Q: What surface of the target, a DUF6922 domain-containing protein from the Patescibacteria group, does the antibody Fv cover?

A: Mainly helices and adjoining loops, where acidic and basic side chains lie beside a few hydrophobic ones. All structures and binding outcomes here are computed, and none is measured.

Q: The target sequence is: MKIPKSLHRYFWDVDIKKLDPLEKSFFVINRLLDKGNVEAVKWVRKTYSRKTISDTFTTMRGYQPKVASFWSLFLNIPQEKIICLQEPYLSRRRMHWPY

The starting Fv, numbered sequentially along each chain, is: VH: EVKLEESGGGLVQPGGSMKLSCAASGFTFSIHNMDWVRQSPEKGLEWVAEIQSKYSNYAIHYAESVKGRFTVSRDDSKSSVYLQMNSLRAEDTGIYYCSGHNFIYWGQGTLVTVSA VL: QVVLTQSPGIMSASPGEKVTITCSASSSVEMIYWFQQKPGTSPKLWIYSTSNLRSGVPARFRGSGSGTSYSLTISRMEAEDAATYYCQQLGLTTTTFGGGTKLEIK

Computed backbone of the complex, before any changes:
């Protein structure tokens, strides 16, 4: 099974012919849910189980906080389980700190 | 190359105890949930237990048939998962597999025989 | 606590025959996984998320279904397809397997 050609643009940094969406599921899910469009989201939800998608939010550091917050509500994942919303990672992502 | 290697199986009397080990290599062990699955001629494949990664605070789930008798654990520094089996019954007889990355990776299995 | 019931329990097929194995869930599930196991070997994930063939799985295999009814189909039976096939459902806290279907070559 291959990633649809319409989504290949989201994988600019890898050789798409060598990217196995089963073996590298966490990377593929993280990339497409963080950076992809509506088609990418639909493909991910069709291709991976809710459990697998949820695991990426507890494990992967590559989600923007707003993306992680949205999916916590949608998937009913407690925010304390989401790694991108925990203090070391959240502090690195704050953009509007006053001096 | 991914490898999972179970050990510790053998013959045990009903009511006895046994500890299984599974050593993993070839993948990033610490980010993946790990499972035990057993197999018998009567029931086929039967999921036994899951232990989740440290990022899920090592959450643990058991099949109802083993709850209270079996304890799963893991040691990320050794890339290993364990299954402590207590109060063993004849129906626990089977081949016990270690599995990872949502059942993509499987070991060869270790035979557990519970017999008087 | 979804129960998966596979049918048939055992079947035989001649080379070139179409084979269909079914998996029924006691309540609606989002998707089913299929495993192939040959004697003396570990199960292998064969079809994931209902319809996606794992790399290296022959194109004659197909997975389909939704809700409570799922199937694995082999368009033309080959001798190497003789194996036991298990369906599986991944829940958030529990996982269940079907009872298996032993597929033999005639």
């Amino acid at each position: 099974m291959k990633i649809p050609k319409s989504l290949h643009r989201y994988f600019w940094d890898v050789d798409i012919k060598k990217l196995d969406p089963l073996e590298k599921s966490f990377f593929v899910i993280n990339r497409l849910l963080d950076k992809g469009n509506v088609e990418a989201v639909k493909w991910v939800r069709k291709t991976y189980s809710r459990k697998t998608i949820s695991d990426t939010f507890t494990t992967m550091r590559g989600y923007q906080p707003k993306v992680a917050s949205f999916w916590s509500l949608f998937l009913n994942i407690p925010q304390e389980k989401i790694i991108c919303l925990q203090e070391p990672y959240l502090s690195r992502r704050r953009m509007h700190w006053p001096y | 190359e991914v490898k999972l290697e179970e050990s510790g199986g053998g013959l045990v009397q009903p009511g006895g105890s046994m500890k299984l080990s599974c050593a993993a290599s070839g993948f990033t062990f610490s980010i993946h949930n790990m499972d035990w699955v057993r197999q018998s001629p009567e029931k086929g494949l039967e999921w036994v237990a899951e232990i989740q990664s440290k990022y899920s605070n090592y959450a643990i789930h058991y099949a109802e048939s083993v709850k209270g008798r079996f304890t799963v654990s893991r040691d990320d520094s050794k890339s290993s998962v364990y299954l402590q089996m207590n109060s063993l019954r004849a129906e626990d007889t089977g081949i016990y597999y270690c599995s990872g990355h949502n059942f993509i990776y499987w070991g060869q299995g270790t035979l557990v025989t519970v017999s008087a | 606590q979804v129960v998966l019931t596979q049918s048939p329990g055992i079947m035989s097929a001649s080379p070139g025959e179409k084979v269909t194995i079914t998996c029924s869930a006691s309540s609606s599930v989002e998707m089913i996984y299929w495993f192939q196991q040959k004697p003396g070997t570990s199960p292998k994930l064969w079809i994931y998320s209902t319809s996606n063939l794992r790399s290296g799985v022959p194109a004659r295999f197909r997975g389909s279904g939704s809700g409570t009814s799922y199937s694995l189909t082999i368009s033309r039976m080959e001798a190497e397809d003789a194996a036991t096939y298990y369906c599986q459902q991944l829940g958030l806290t529990t996982t269940t397997f079907g009872g298996g279907t032993k597929l033999e070559i005639k």

Each trial is compared with the baseline, the best design so far. Trial 1 makes heavy-chain Asn33Lys with light-chain Asn52Thr and Leu92Tyr. Asn33 hydrogen-bonds to target Asp55, Asn52 touches target Met1, and Leu92 rests against target Lys51, bonding to it through its own backbone. Would you expect a stronger or weaker binder?

A: Weaker, by prediction. The variant has no reliable placement on the target, so the responsible substitution cannot be identified.

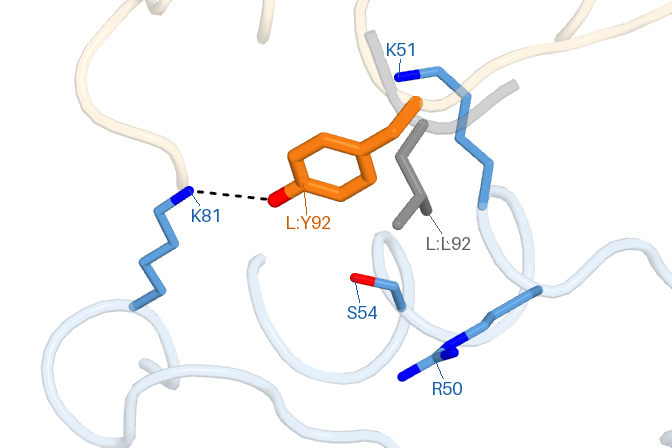
Light-chain Leu92Tyr near target Arg50, Lys51 and Ser54, with the old side chain gray, the new one orange and target residues blue. Each close-up shows one of several predicted models, with close polar atoms joined by dashes; only those that persist from model to model count as bonds in the text.

Q: Trial 2 is heavy-chain Glu50Trp. Glu50 forms a salt bridge with target Lys51. Does this weaken the predicted interaction?

A: Yes, greatly, and the binding arrangement becomes uncertain. Tryptophan removes the lysine's charge partner and adds a bulky ring, and either could be responsible.

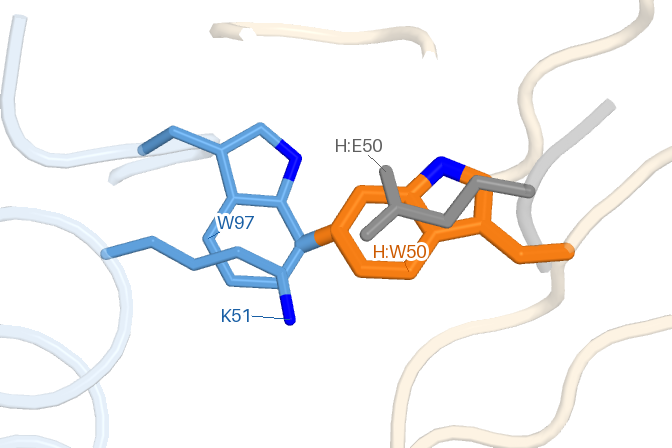
Heavy-chain Glu50Trp with target Lys51 and Trp97.

Q: Trial 3 is light-chain Leu92Met alone, replacing the leucine against target Lys51. Does it cost any predicted binding?

A: No, it gains binding and joins the baseline. Met92 lies against both Arg50 and Lys51 of the target. A flexible, unbranched side chain probably fits well along the hydrocarbon stems of those basic residues.

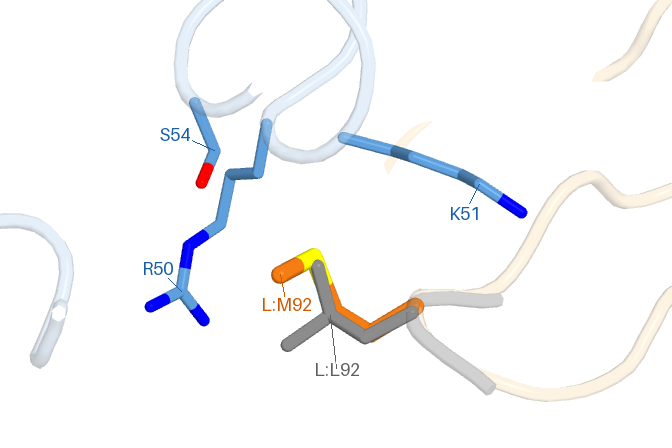
Light-chain Leu92Met with target Arg50, Lys51 and Ser54.

Q: Trial 4 combines heavy-chain Ile31Pro with light-chain Ser49Asp and Leu90Tyr. Ile31 touches target Phe26 and Thr59, Ser49 hydrogen-bonds to the backbone of target Thr47, and Leu90 contacts target Lys51. What would you anticipate?

A: A large predicted decline, with no dependable bound structure. Proline may distort its loop, aspartate cannot donate a hydrogen bond as serine does, and tyrosine may crowd Lys51, but these effects cannot be separated.

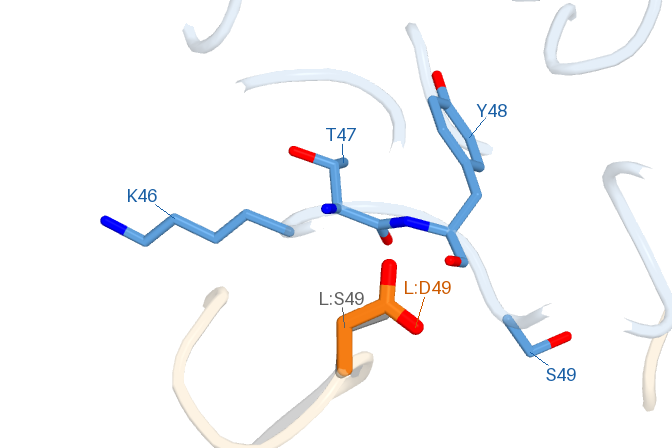
Light-chain Ser49Asp, overlaid on the baseline complex, near target Lys46, Thr47 and Tyr48.

Q: Trial 5 introduces heavy-chain Ser56Lys and Ile104Val with light-chain Met31Lys. Ser56 now only grazes target Asp55 and Thr58, Ile104 touches target Leu22, and Met31 lies against target Tyr48 and Ser49. Is binding predicted to drop?

A: No, it is predicted to rise, and all three are carried forward. Lys56 forms a salt bridge with Asp55 and contacts Thr58, while Val104 keeps the Leu22 contact. Lys31 hydrogen-bonds to the backbone of target Arg45 and Tyr48. The lysines' new polar contacts plausibly help, though this trial cannot divide the credit.

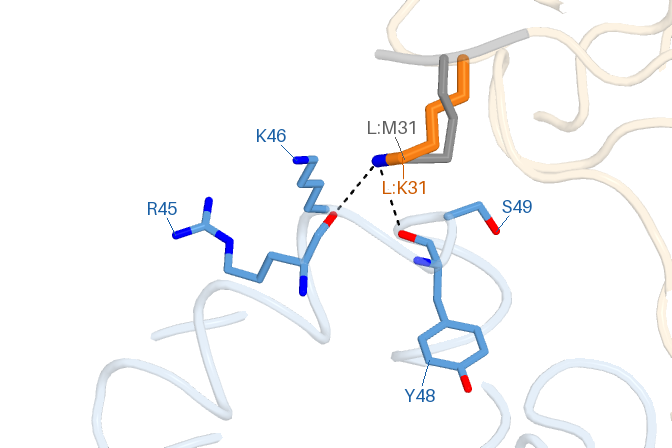
Light-chain Met31Lys with target Arg45, Lys46, Tyr48 and Ser49.

Q: Trial 6 is light-chain Ser55Phe, where the serine just brushes target Asp20. Would you predict a stronger or weaker binder?

A: Neither; it is comparable, and the baseline stands. The ring reaches target Met1, Leu19, Asp20 and Pro21, so the added contact does not translate into a predicted gain. Perhaps this edge is too exposed to reward a hydrophobic group.

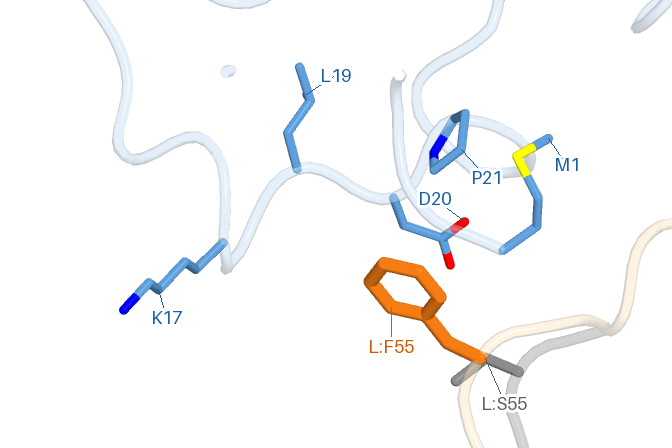
Light-chain Ser55Phe with target Met1, Leu19, Asp20 and Pro21.

Q: Trial 7 is the reversion heavy-chain Lys56Ser. The lysine pairs with target Asp55 and touches Thr58. Does this weaken the modelled interaction?

A: Yes, it does. Serine hydrogen-bonds to Thr58, but the salt bridge is gone. This isolates a benefit of Lys56, probably from its reach and positive charge near Asp55.

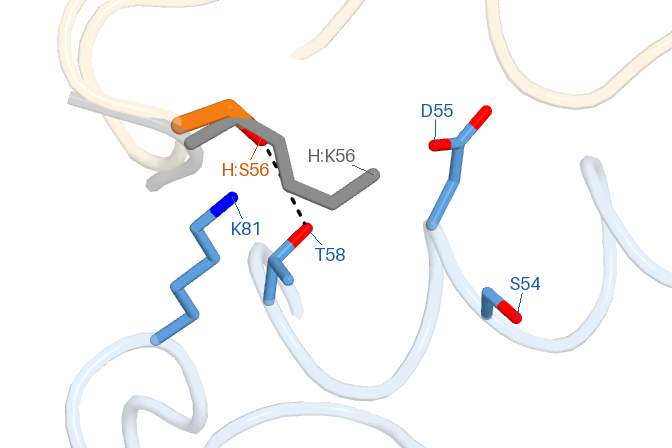
Heavy-chain Lys56Ser with target Ser54, Asp55 and Thr58.

Q: Trial 8 is heavy-chain Tyr55Asn. The tyrosine lies against target Thr59 and Ile83 and hydrogen-bonds to Arg61. Is there a predicted cost?

A: No, binding holds, and the baseline keeps tyrosine. Asparagine retains only the Thr59 contact, which suggests that the ring's other contacts contribute little.

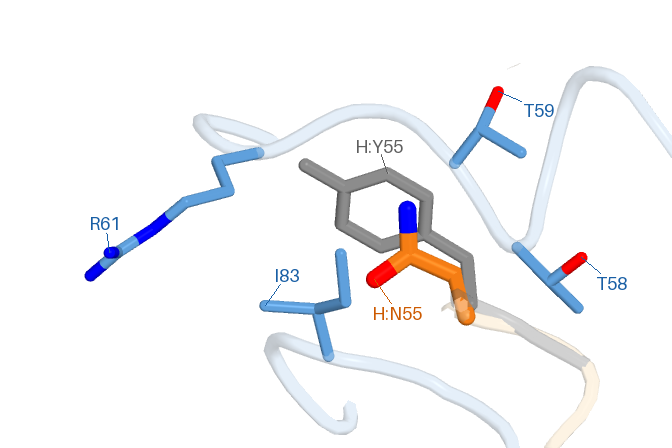
Heavy-chain Tyr55Asn with target Thr59, Arg61 and Ile83.

Q: Trial 9 makes heavy-chain Asn33Leu, Val104Gly and Tyr105Gly. Asn33 hydrogen-bonds to target Asp55, Val104 touches target Leu22, and Tyr105 hydrogen-bonds to target Glu23. What outcome would you expect?

A: A steep predicted decline, and the Fv cannot be placed with confidence. Leucine cannot replace the side-chain hydrogen bond, and adjacent glycines remove side chains and may loosen CDR-H3. Any of these could contribute.

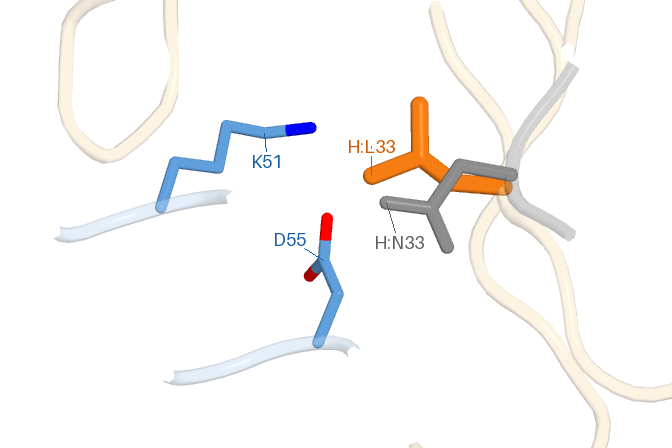
Heavy-chain Asn33Leu, overlaid on the baseline complex, with target Lys51 and Asp55.

Q: Trial 10 makes heavy-chain Ile31Tyr, Glu50Ala and Gln52Trp. Ile31 contacts target Phe26, Glu50 pairs with target Lys51, and Gln52 only skims that lysine. Is binding predicted to fall?

A: Yes, sharply. Tyr31 contacts target Thr59 and Trp97 instead, Ala50 has no stable partner, and Trp52 still only skims Lys51. Heavy-chain Asn102 also loses a hydrogen bond to target Asp55. Given trial 2, the missing salt bridge is a likely contributor, although it is not isolated here.

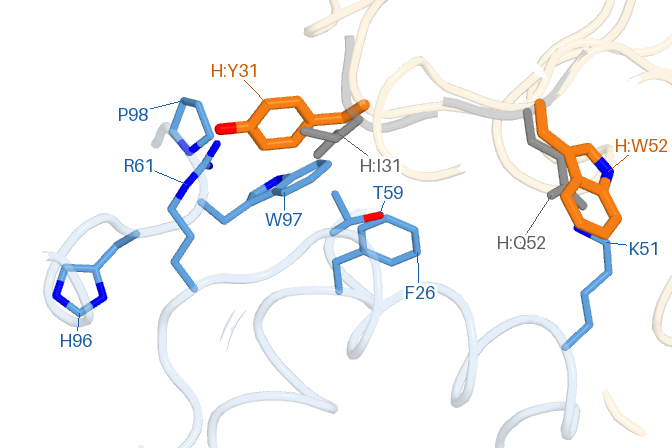
Heavy-chain Ile31Tyr and Gln52Trp with target Phe26, Lys51, Thr59 and Trp97.

Q: Trial 11 combines heavy-chain Lys56Asn and Asn102Lys with light-chain Arg54Ile. Lys56 pairs with target Asp55, Asn102 hydrogen-bonds to target Thr52 and Asp55, and Arg54 touches target Leu22 while pairing with Glu23. Stronger or weaker?

A: Much weaker in the prediction, with no trustworthy bound arrangement. The substitutions remove the basic partners at positions 56 and 54, and a long lysine may fit poorly at 102. Their individual shares are unknown.

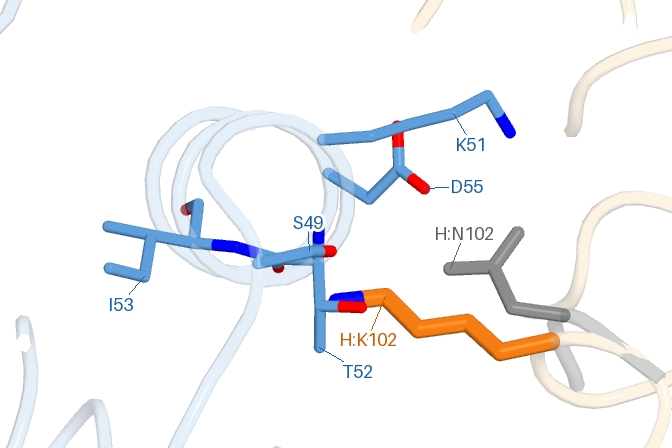
Heavy-chain Asn102Lys, overlaid on the baseline complex, with target Lys51, Thr52 and Asp55.

Q: Trial 12 makes heavy-chain Gln52Lys and Asn102His with light-chain Glu30Asp. Gln52 grazes target Lys51, Asn102 bonds to target Thr52 and Asp55, and Glu30 has only glancing contact with target Arg45 and Arg50. Does the predicted interaction weaken?

A: No, it tightens, and all three enter the baseline. Lys52 forms a salt bridge with Asp55 despite lying near the like-charged Lys51. Heavy-chain Lys56 gives up its own bridge but stays against Asp55. His102 rests on Thr52 and Asp55 and hydrogen-bonds to the latter, while Asp30 bonds to the Arg50 backbone. A closer fit around Asp55 may explain the gain, but no substitution can be credited alone.

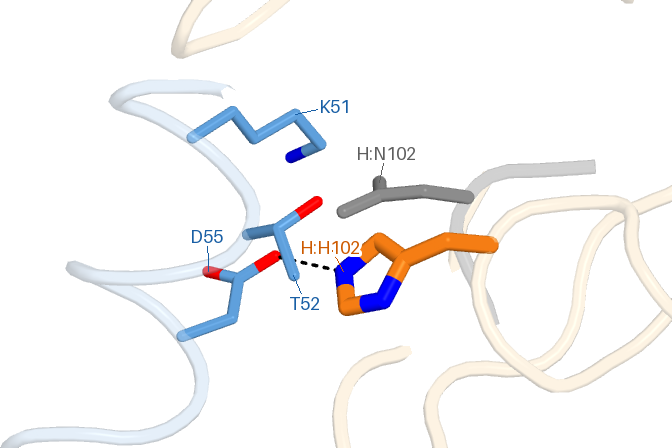
Heavy-chain Asn102His with target Lys51, Thr52 and Asp55.

Q: Trial 13 combines heavy-chain Lys52Arg and Lys56Leu with light-chain Met92Phe. Lys52 pairs with target Asp55, Lys56 touches Asp55 and bonds to the target Ser54 backbone, and Met92 lies along target Arg50 and Lys51. Does this cost predicted binding?

A: Yes, some binding is lost. Arg52 misses the salt bridge yet remains near Lys51, and Leu56 touches Asp55 and Thr58 without the hydrogen bond. Phe92 extends to target Ser54, Ile77 and Ile82, but loses the backbone hydrogen bond Met92 makes to Lys51. The lost polar contacts may outweigh the wider packing.

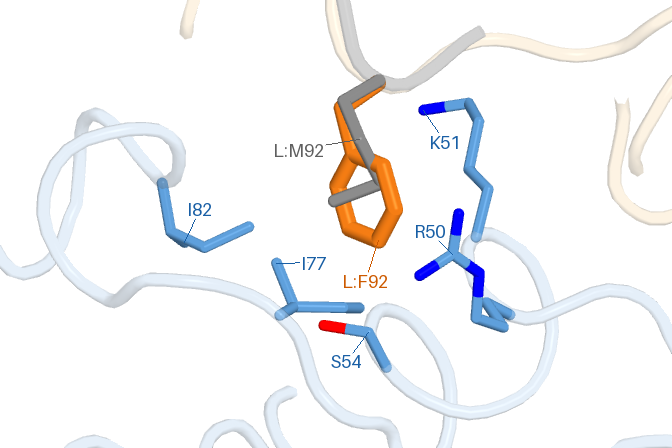
Light-chain Met92Phe, with the baseline binder overlaid on the variant complex, near target Arg50, Lys51, Ile77 and Ile82.

Q: Trial 14 is light-chain Lys31Asn. The lysine bonds to the backbone of target Arg45 and Tyr48 and touches Ser49. What would you anticipate?

A: A predicted decline. Asn31 keeps the Ser49 contact but loses the hydrogen bonds. Lysine probably has the length and charge to reach backbone carbonyls at the end of that target helix, whereas asparagine is short and neutral.

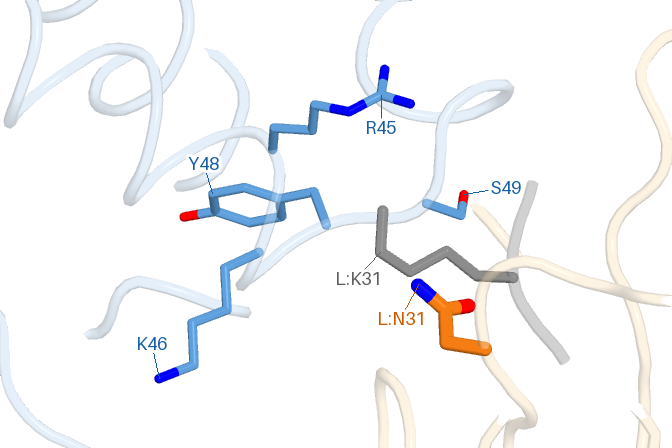
Light-chain Lys31Asn with target Arg45, Tyr48 and Ser49.

Q: Trial 15 makes heavy-chain Lys52Arg, Lys56Ser and His102Asn. All three existing residues contact target Asp55, with Lys56 also bonding to target Ser54 and His102 touching target Thr52. Is binding predicted to drop?

A: Yes, by a large margin. Arg52 sits near target Lys51 without a salt bridge, Ser56 bonds to target Thr58, and Asn102 bonds to Thr52. None engages Asp55 any longer, which is the likely shared cause.

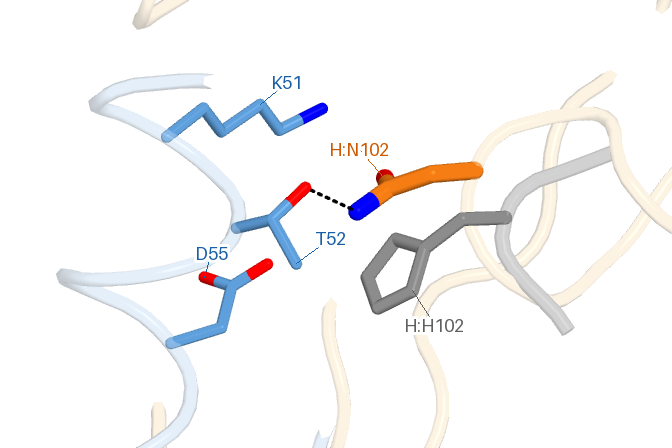
Heavy-chain His102Asn with target Lys51, Thr52 and Asp55.

Q: Trial 16 combines heavy-chain Glu50Asp and His101Met with light-chain Gly91Glu. Glu50 pairs with target Lys51, His101 hydrogen-bonds to the backbone of target Leu22 and Glu23, and Gly91 scarcely meets Lys51. Would you expect stronger or weaker binding?

A: Weaker, as modelled. Neither Asp50 nor Glu91 does more than graze Lys51, and Met101 touches Glu23 without the hydrogen bonds. Light-chain Arg54 loses its bridge to Glu23, although light-chain Asp30 gains one to target Arg45. Aspartate may be too short at position 50, but the other losses could also matter.

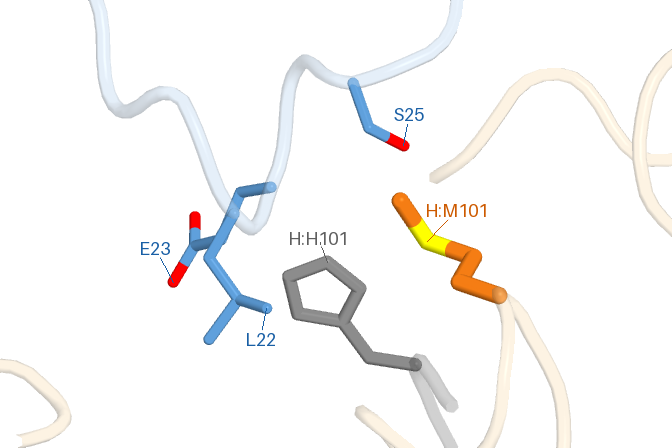
Heavy-chain His101Met with target Leu22, Glu23 and Ser25.

Q: Which design is best overall?

A: The one from trial 12, predicted to bind far better than the start, with a confidently modelled interface. It carries heavy-chain Gln52Lys, Ser56Lys, Asn102His and Ile104Val, and light-chain Glu30Asp, Met31Lys and Leu92Met.

Its sequence is: VH: EVKLEESGGGLVQPGGSMKLSCAASGFTFSIHNMDWVRQSPEKGLEWVAEIKSKYKNYAIHYAESVKGRFTVSRDDSKSSVYLQMNSLRAEDTGIYYCSGHHFVYWGQGTLVTVSA VL: QVVLTQSPGIMSASPGEKVTITCSASSSVDKIYWFQQKPGTSPKLWIYSTSNLRSGVPARFRGSGSGTSYSLTISRMEAEDAATYYCQQLGMTTTTFGGGTKLEIK

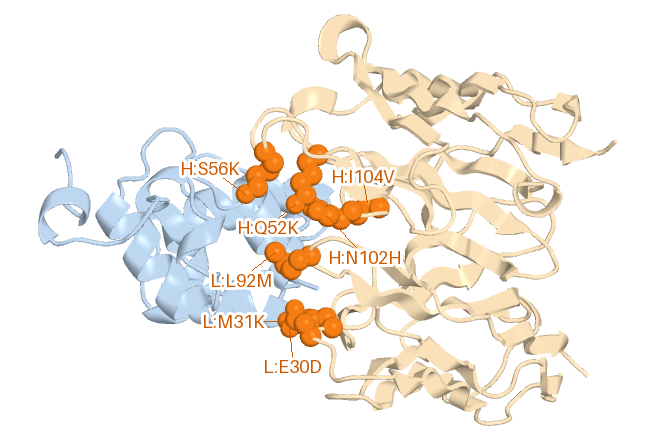
The final complex, with the target pale blue, the binder pale orange and side chains that differ from the start as orange spheres.

Q: What does this target want from a binder?

A: The predictions favor precisely placed polar partners. Target Lys51 suits heavy-chain Glu50, with the flexible light-chain Met92 alongside it and Arg50. Target Asp55 suits hydrogen-bond donors and positive charge, supplied by heavy-chain Asn33, Lys52, Lys56 and His102. The target backbone at Arg45 and Tyr48 favors the long light-chain Lys31. Single substitutions support Glu50, Lys56, Lys31 and Met92 most directly.

Around target Leu22 and Glu23, the favored designs keep hydrophobic contact from heavy-chain Val104, hydrogen bonds from heavy-chain His101 and Tyr105, and a salt bridge from light-chain Arg54, though none is tested alone.

The predictions argue against replacing Glu50, shortening Lys31 or Lys56, or stripping away the partners of Asp55. They give no reason to pursue aromatic bulk at position 55 of either chain, where a ring adds contacts without a clear gain in predicted binding.